Client: A tyrosine sits among other aromatic side chains on the helical surface of my target, hemerythrin from Orenia. What suits a site like that?
The target sequence is MFIKWADDFNIGIELIDRQHQEIFRQTNNFLKKLEKNKDNREKSTETVEHLFYFLSDYFVTHFNDEEELQLKYKYPKYERHKEIHQNFIRKINKIKYEFFDEEESIDELVEIITDKIMEWLINHIAEEDTKISEYIKTHDIK
The starting minibinder is MLELFKEFVEKYYPEVEVEEEPNYLKLTDSEGFEWEVSSFLSKRPEGYINLIVNGSDDVDDASEELMKEIIESFVKKMEKKLGKKFKVLY

Co-folded model of the target and the binder:
């Protein structure tokens, strides 16, 4: 297991918490496949393509769901939070293009995914997403 | 989508056991090899229905071929029925 989920990452919103857990679960699955197959170029390339497709598409889906919730409850920092999400999607795409253009190793990619994507997510949950849950709890606006 | 996949497997591949989990289905084939299938709908303009398929570490080639057959058969049926495209991630 490359990235450990901890229950204190839950922010208290069931849909969002399940999606955060799924990102960890699937990313760990892809990284495990990459390590298992790193000496098989064809399988590694296919797995990398699937990993980046999953990351970009699932994060877009997840961020849209978070943003819809923010709009529903009139979260005052919606526009800033949306901008943070958009910047991160661009970062994922940049990491993908650099991997293929520079022919980085699988070991380098595993480190980048862990350090630049998953650590970002942990910090984003702790610093930004928890504020959404706190706002909803103190401003039970329907 | 996972409910439809579960029903498909139960109808056409009854030898494969299907258990529901909160975010995925767990499939166990007749040889005891385990698979996880999850799904989400893309919110990108392309609108793909995504299936993510993960086998346990010890799956053999025959189990992989069976799972690919099951997934491909389901996708072919659902694309025709729903008029939507699927993306399968192994």
């Amino acid at each position: 297991m490359f990235i450990k989920w901890a229950d204190d990452f839950n922010i208290g919103i069931e849909l969002i918490d399940r999606q955060h857990q799924e990102i960890f679960r699937q990313t760990n699955n892809f990284l495990k496949k990459l390590e298992k197959n790193k000496d098989n170029r064809e399988k590694s390339t296919e797995t990398v393509e699937h990993l980046f497709y999953f990351l970009s598409d699932y994060f877009v889906t997840h961020f849209n769901d978070e943003e819809e919730l923010q709009l529903k409850y009139k979260y005052p920092k919606y526009e800033r939070h949306k901008e943070i999400h958009q910047n991160f999607i661009r970062k994922i795409n940049k990491i993908k293009y650099e991997f293929f253009d520079e022919e980085e190793s699988i070991d380098e990619l595993v480190e980048i995914i862990t350090d630049k994507i998953m650590e970002w997510l942990i910090n984003h949950i702790a610093e930004e997403d928890t504020k959404i849950s706190e706002y909803i709890k103190t401003h039970d606006i329907k | 989508m996972l409910e439809l996949f579960k029903e498909f497997v139960e109808k056409y591949y009854p030898e494969v056991e299907v258990e529901e989990e909160p975010n995925y289905l767990k499939l166990t084939d007749s040889e005891g090899f385990e698979w996880e299938v999850s799904s989400f709908l893309s919110k990108r303009p392309e609108g793909y229905i995504n299936l993510i398929v993960n086998g346990s570490d010890d799956v053999d080639d025959a189990s992989e071929e069976l799972m690919k057959e099951i997934i491909e058969s389901f996708v072919k049926k659902m694309e025709k029925k729903l008029g939507k495209k699927f993306k399968v991630l192994y």

Consultant: The binder lays its strands and loops across those helices. Every structure and outcome here is a computed prediction, untested by experiment.

Client: What does S42K do? The binder's loop residue Ser42 hydrogen-bonds to target Asp57.

Consultant: The design ranks lower than the start. Lysine forms a salt bridge with that aspartate, but binder Arg44 and Asn50 lose their bonds to it, and binder Lys43 leaves target Thr61. The longer side chain probably crowds its neighbours.

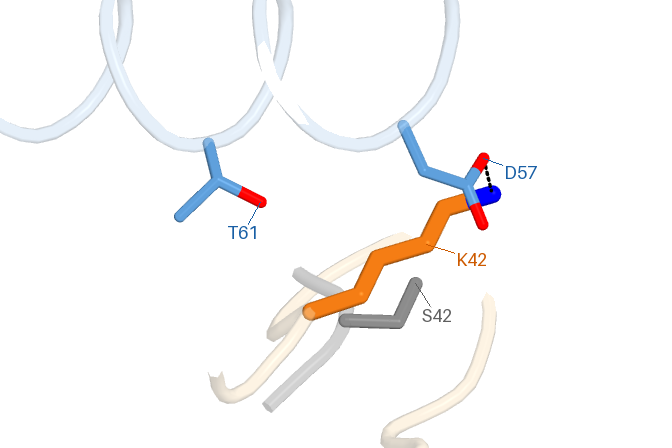
S42K near target Asp57 and Thr61, with the old side chain gray, the new one orange and target residues blue. In every panel, a dashed line is a polar contact in that particular model; the discussion ignores those that don't recur across predictions.

Client: And K87F, where the binder's last strand rests against target Tyr53?

Consultant: It ranks about level. Phenylalanine keeps that contact, so the charge seems dispensable.

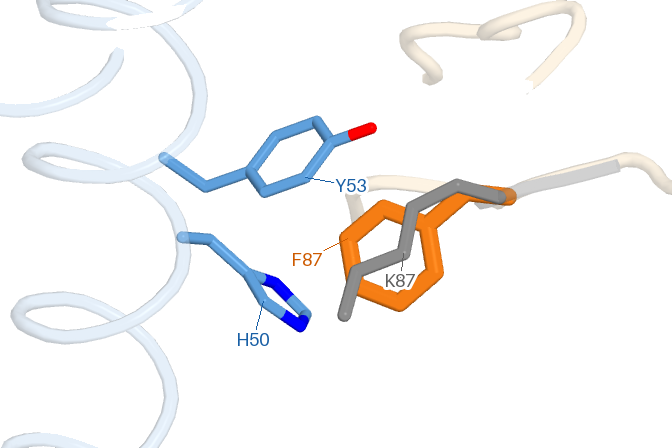
K87F beside target His50 and Tyr53.

Client: Binder Asn50, on a strand, hydrogen-bonds to target Tyr53 and Asp57. What about N50W?

Consultant: Predicted binding is about the same. Tryptophan bonds to and leans on the aspartate but releases the tyrosine, while binder Ser38 gains a bond to target Arg25. Gains and losses may cancel.

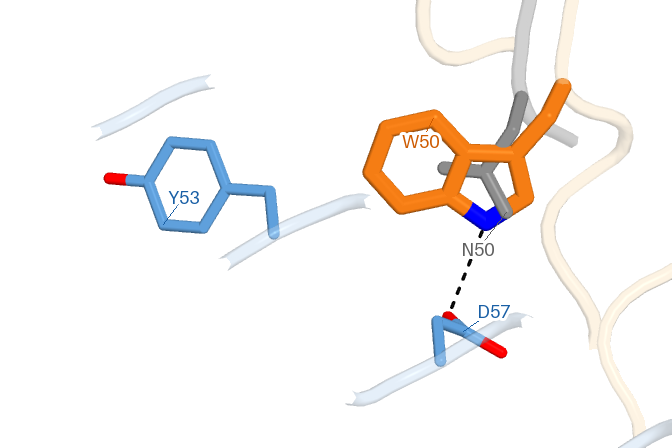
N50W with target Tyr53 and Asp57.

Client: How about I52Q, on the same strand, which touches target Gln26 and Phe54?

Consultant: It scores alongside the incumbent. Glutamine reaches both residues, suggesting that this spot tolerates a polar group.

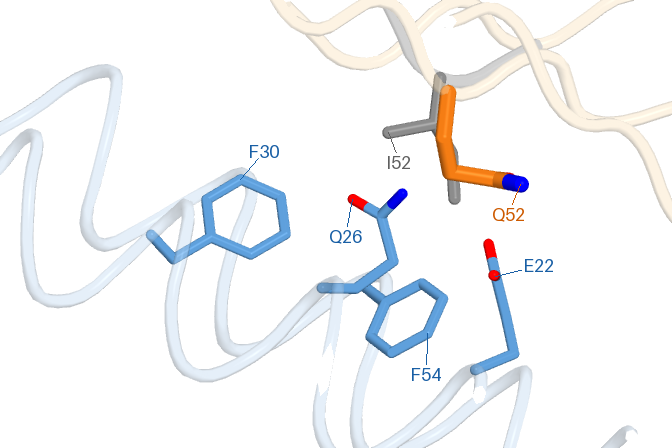
I52Q among target Glu22, Gln26, Phe30 and Phe54.

Client: Binder Val88 only grazes target His50. Does V88I matter?

Consultant: The ranking hardly moves. Isoleucine is chemically similar and stays just as marginal to the interface.

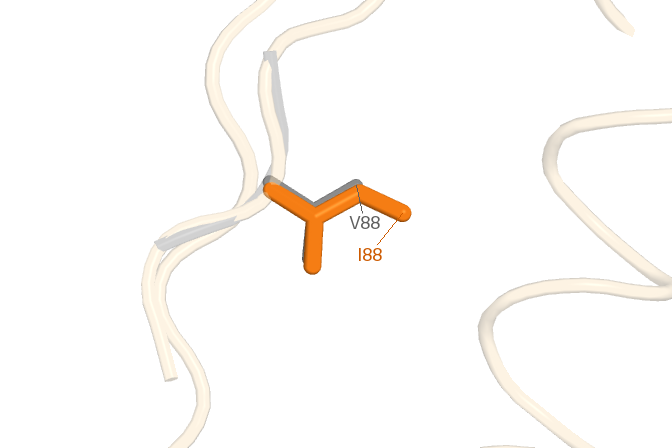
V88I, with no target residue close enough to draw.

Client: What about F40M, R44I and V88Q together? On the binder, Phe40 lies against target Phe54, Asp57 and Tyr58, Arg44 pairs with target Asp57, and Val88 skims target His50.

Consultant: That design is predicted to bind far worse, and its placement is too uncertain to read contacts from. Removing a ring, removing a charge or making a strand position polar could each contribute.

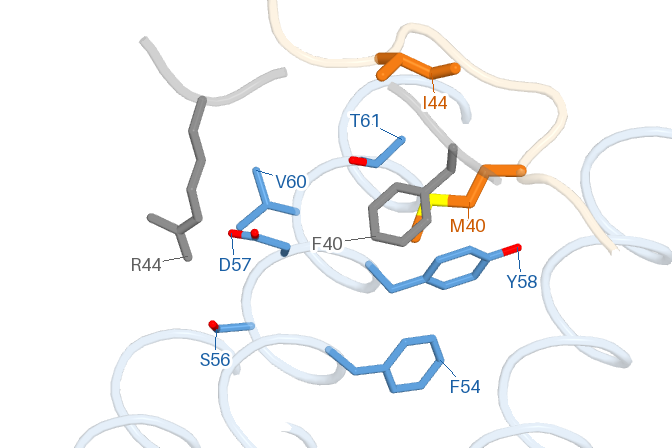
F40M and R44I near target Phe54, Ser56, Asp57, Tyr58, Val60 and Thr61.

Client: Take Y24D, D57E and L89T. Binder Tyr24 touches target Arg25, the binder's own Asp57 bonds to target Lys32 and Lys36, and binder Leu89 nestles against target His50, Tyr53 and Phe54.

Consultant: The combination scores below the incumbent. Asp24 gains a salt bridge to Arg25, but Glu57 lacks the one to Lys32, and Thr89 meets only target Phe30 and His50. The losses may outweigh the gain, though no single mutation can be blamed.

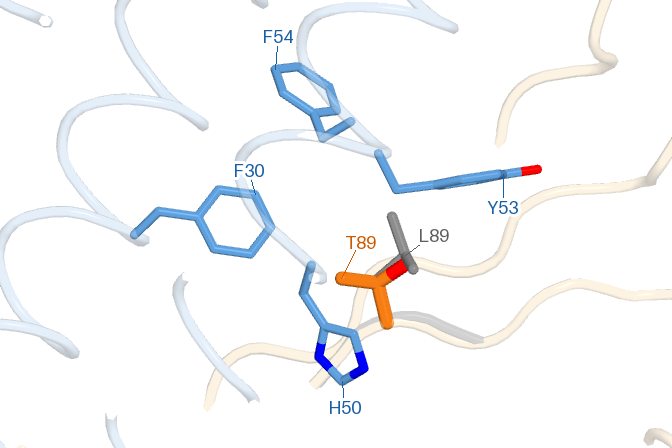
L89T facing target Phe30, His50, Tyr53 and Phe54.

Client: And L89D alone, at that leucine among the target's rings?

Consultant: It is a poorer predicted binder. Aspartate retains only target His50, and binder Tyr90 loses its backbone bond to that histidine. A short, charged group probably suits this aromatic patch badly.

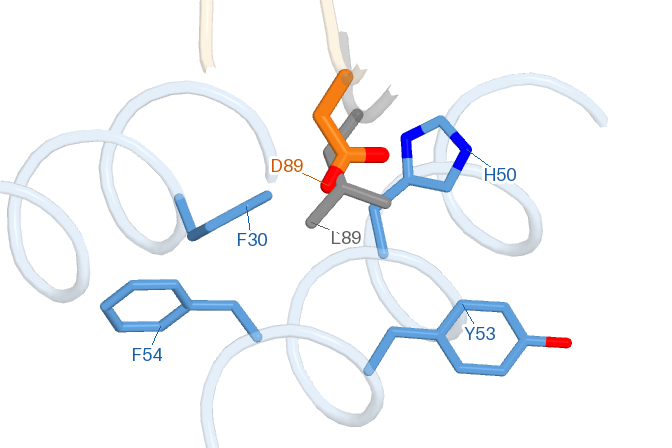
L89D with target Phe30, His50, Tyr53 and Phe54.

Client: What if S42L replaces the serine bonded to target Asp57?

Consultant: This ranks lower. Leucine touches target Asp57 and Val60, but the serine's bond goes, along with the same neighbouring contacts that lysine disrupts. Bulk looks like the shared problem.

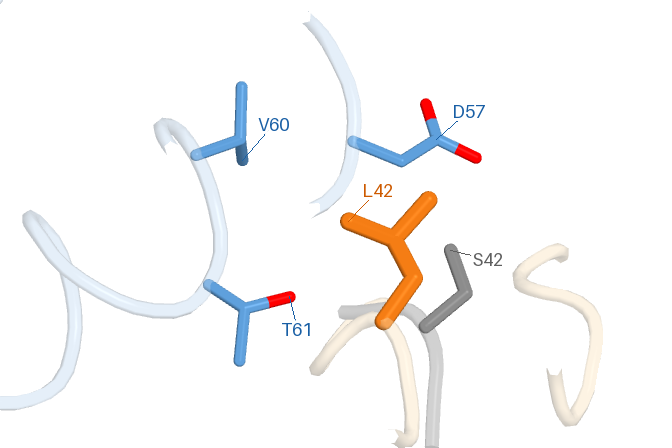
S42L near target Asp57, Val60 and Thr61.

Client: How does L89H fare, given the leucine's contacts with target His50, Tyr53 and Phe54?

Consultant: It is predicted to bind worse. Histidine hydrogen-bonds to His50 and still touches Tyr53, but misses Phe54, and binder Tyr90 again loses its bond to His50. A polar bond apparently cannot replace the leucine's fit.

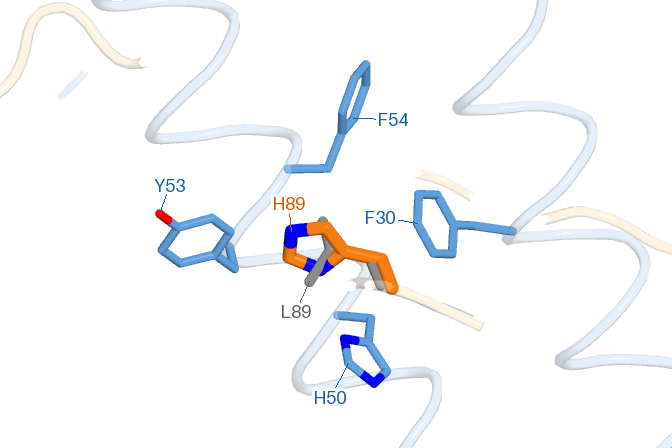
L89H amid target Phe30, His50, Tyr53 and Phe54.

Client: What about K87V, at the lysine lying against target Tyr53?

Consultant: It scores above the start and becomes the incumbent. Valine touches the same tyrosine, so contacts don't explain the gain. Its branched shape favors strands and may steady this one.

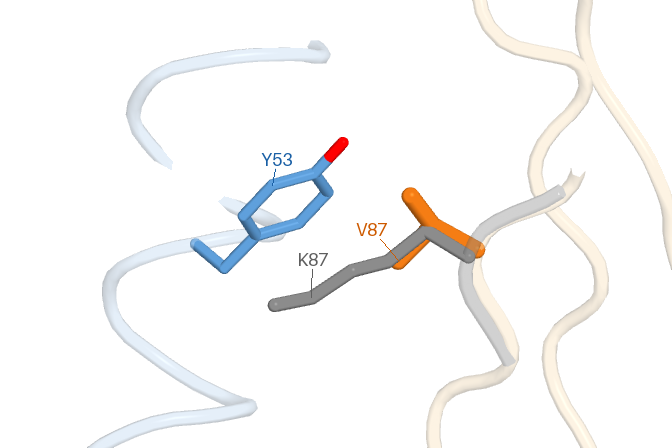
K87V beside target Tyr53.

Client: Then F40L, on the strand where phenylalanine meets target Phe54, Asp57 and Tyr58?

Consultant: The design falls below the incumbent in rank. Leucine reaches only Tyr58, and binder Lys43 loses its salt bridge to target Glu68. A broad ring likely covers this surface better.

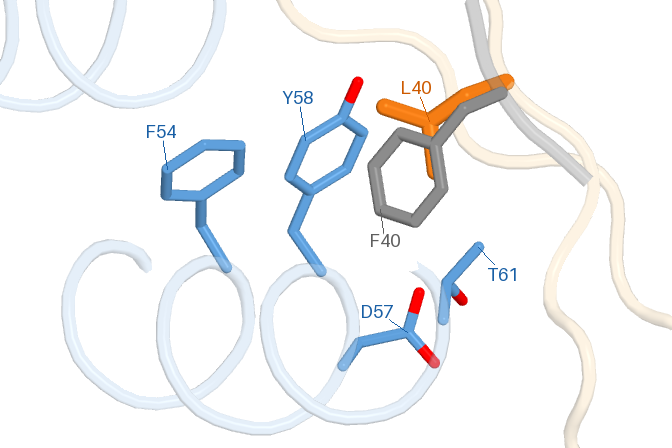
F40L with target Phe54, Asp57, Tyr58 and Thr61.

Client: In the incumbent, Leu89 touches target Phe30 as well as His50, Tyr53 and Phe54. What does L89F do?

Consultant: It makes a poorer predicted binder. The ring loses both target phenylalanines, and backbone bonds from binder Val53 and Tyr90 disappear. Shape evidently matters along with hydrophobicity.

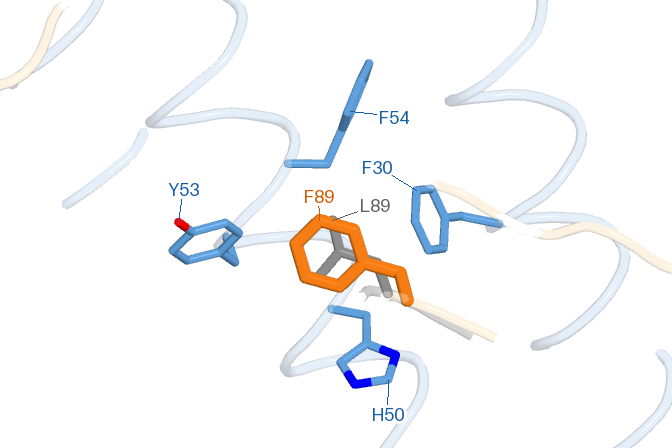
L89F against target Phe30, His50, Tyr53 and Phe54.

Client: And F40Y, at the ring resting on target Phe54, Asp57 and Tyr58?

Consultant: This design is predicted to bind better and takes over as incumbent, keeping Val87. Tyrosine stays against Asp57 and Tyr58, though not Phe54, and adds a hydrogen bond to the aspartate. Combining a ring with a donor plausibly suits this partly polar surface.

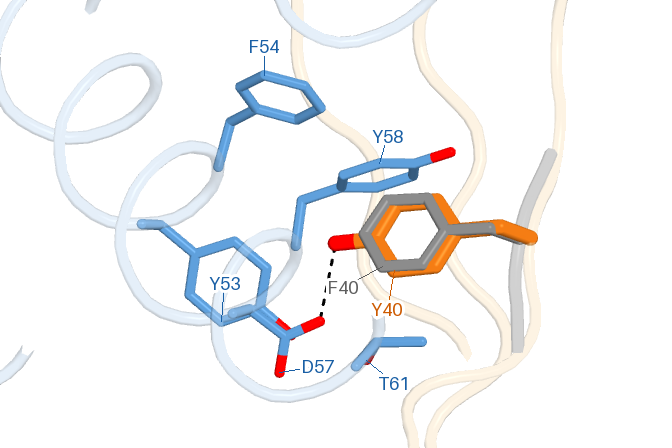
F40Y near target Tyr53, Phe54, Asp57, Tyr58 and Thr61.

Client: What happens with V88E, at the valine that just brushes target His50?

Consultant: It ranks far lower. Glutamate is equally remote from the target, so contacts offer no explanation. Since isoleucine is tolerated, the binder's own fold may need a nonpolar residue here.

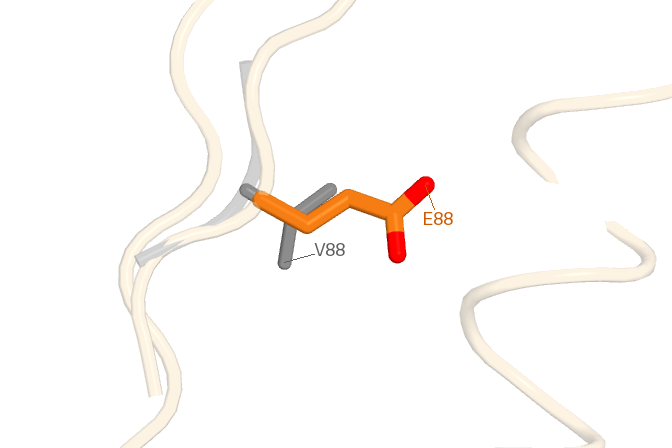
V88E, with no target residue near enough to show.

Client: Consider R44A, Y48N and M67V. In the binder's loop, Arg44 pairs with target Asp57 and touches Val60, while Tyr48 scarcely reaches target Tyr53. Binder Met67, in a helix, has no consistent target contact.

Consultant: The result is a better predicted binder, and all three mutations join the incumbent. Asn48 hydrogen-bonds to Tyr53, Ala44 gives up the salt bridge, and Val67 stays clear of the target. The new bond may help, but the credit cannot be divided.

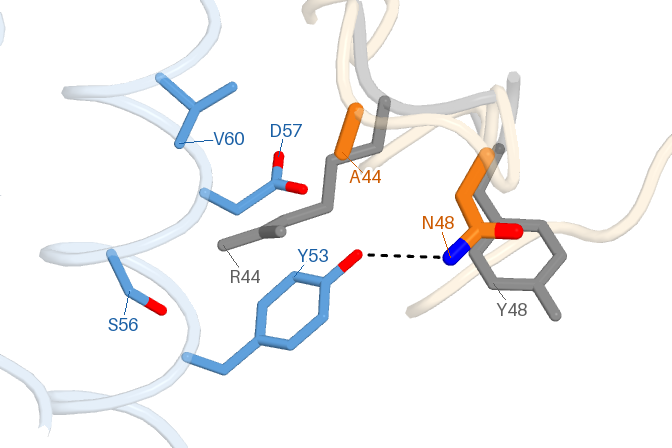
R44A and Y48N with target Tyr53, Ser56, Asp57 and Val60.

Client: What about L89F in this background, where leucine still meets target Phe30, His50, Tyr53 and Phe54?

Consultant: It scores far below the incumbent. Again the ring misses both phenylalanines, and binder Asn48 loses its bond to Tyr53. The rigid side chain may shift the sheet's seating.

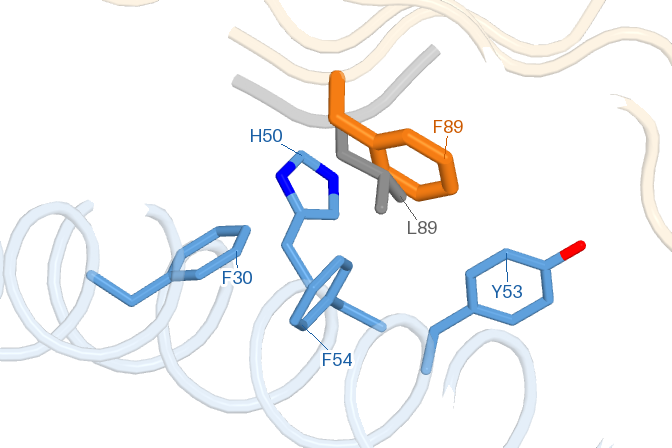
L89F alongside target Phe30, His50, Tyr53 and Phe54.

Client: Which design is best overall?

Consultant: The one carrying F40Y, R44A, Y48N, M67V and K87V. It is predicted to bind far better than the start, with a confidently modelled interface.
Its sequence is MLELFKEFVEKYYPEVEVEEEPNYLKLTDSEGFEWEVSSYLSKAPEGNINLIVNGSDDVDDASEELVKEIIESFVKKMEKKLGKKFVVLY

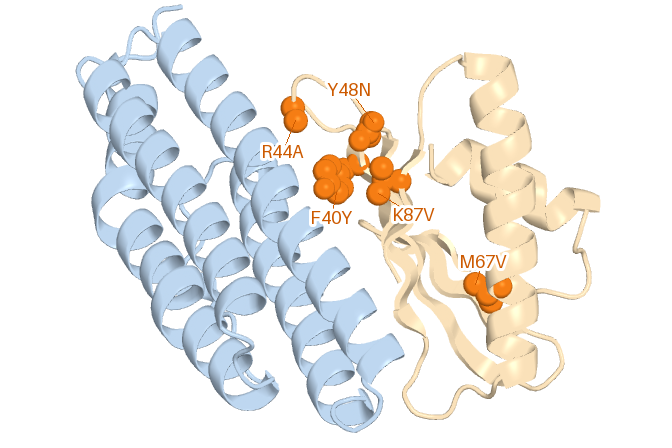
The final complex, with the target pale blue, the binder pale orange and side chains that differ from the start as orange spheres.

Client: So what does this target want?

Consultant: The predictions favor leucine at binder position 89, fitted against target Phe30, His50, Tyr53 and Phe54, and tyrosine at 40, covering target Tyr58 and bonding to target Asp57. That aspartate also takes bonds from binder Ser42 and Asn50, while target Tyr53 suits valine at 87 and accepts asparagine at 48. Binder positions 50 and 52 tolerate some change, and the best design does without Arg44. At the edges it keeps salt bridges from binder Glu36 to target Arg25, binder Lys43 to target Asp65 and Glu68, and binder Asp57 to target Lys32, though none is tested alone. On the binder, the predictions argue against bulk at 42, losing the ring at 40, a negative charge at 88, and polar or aromatic replacements at 89.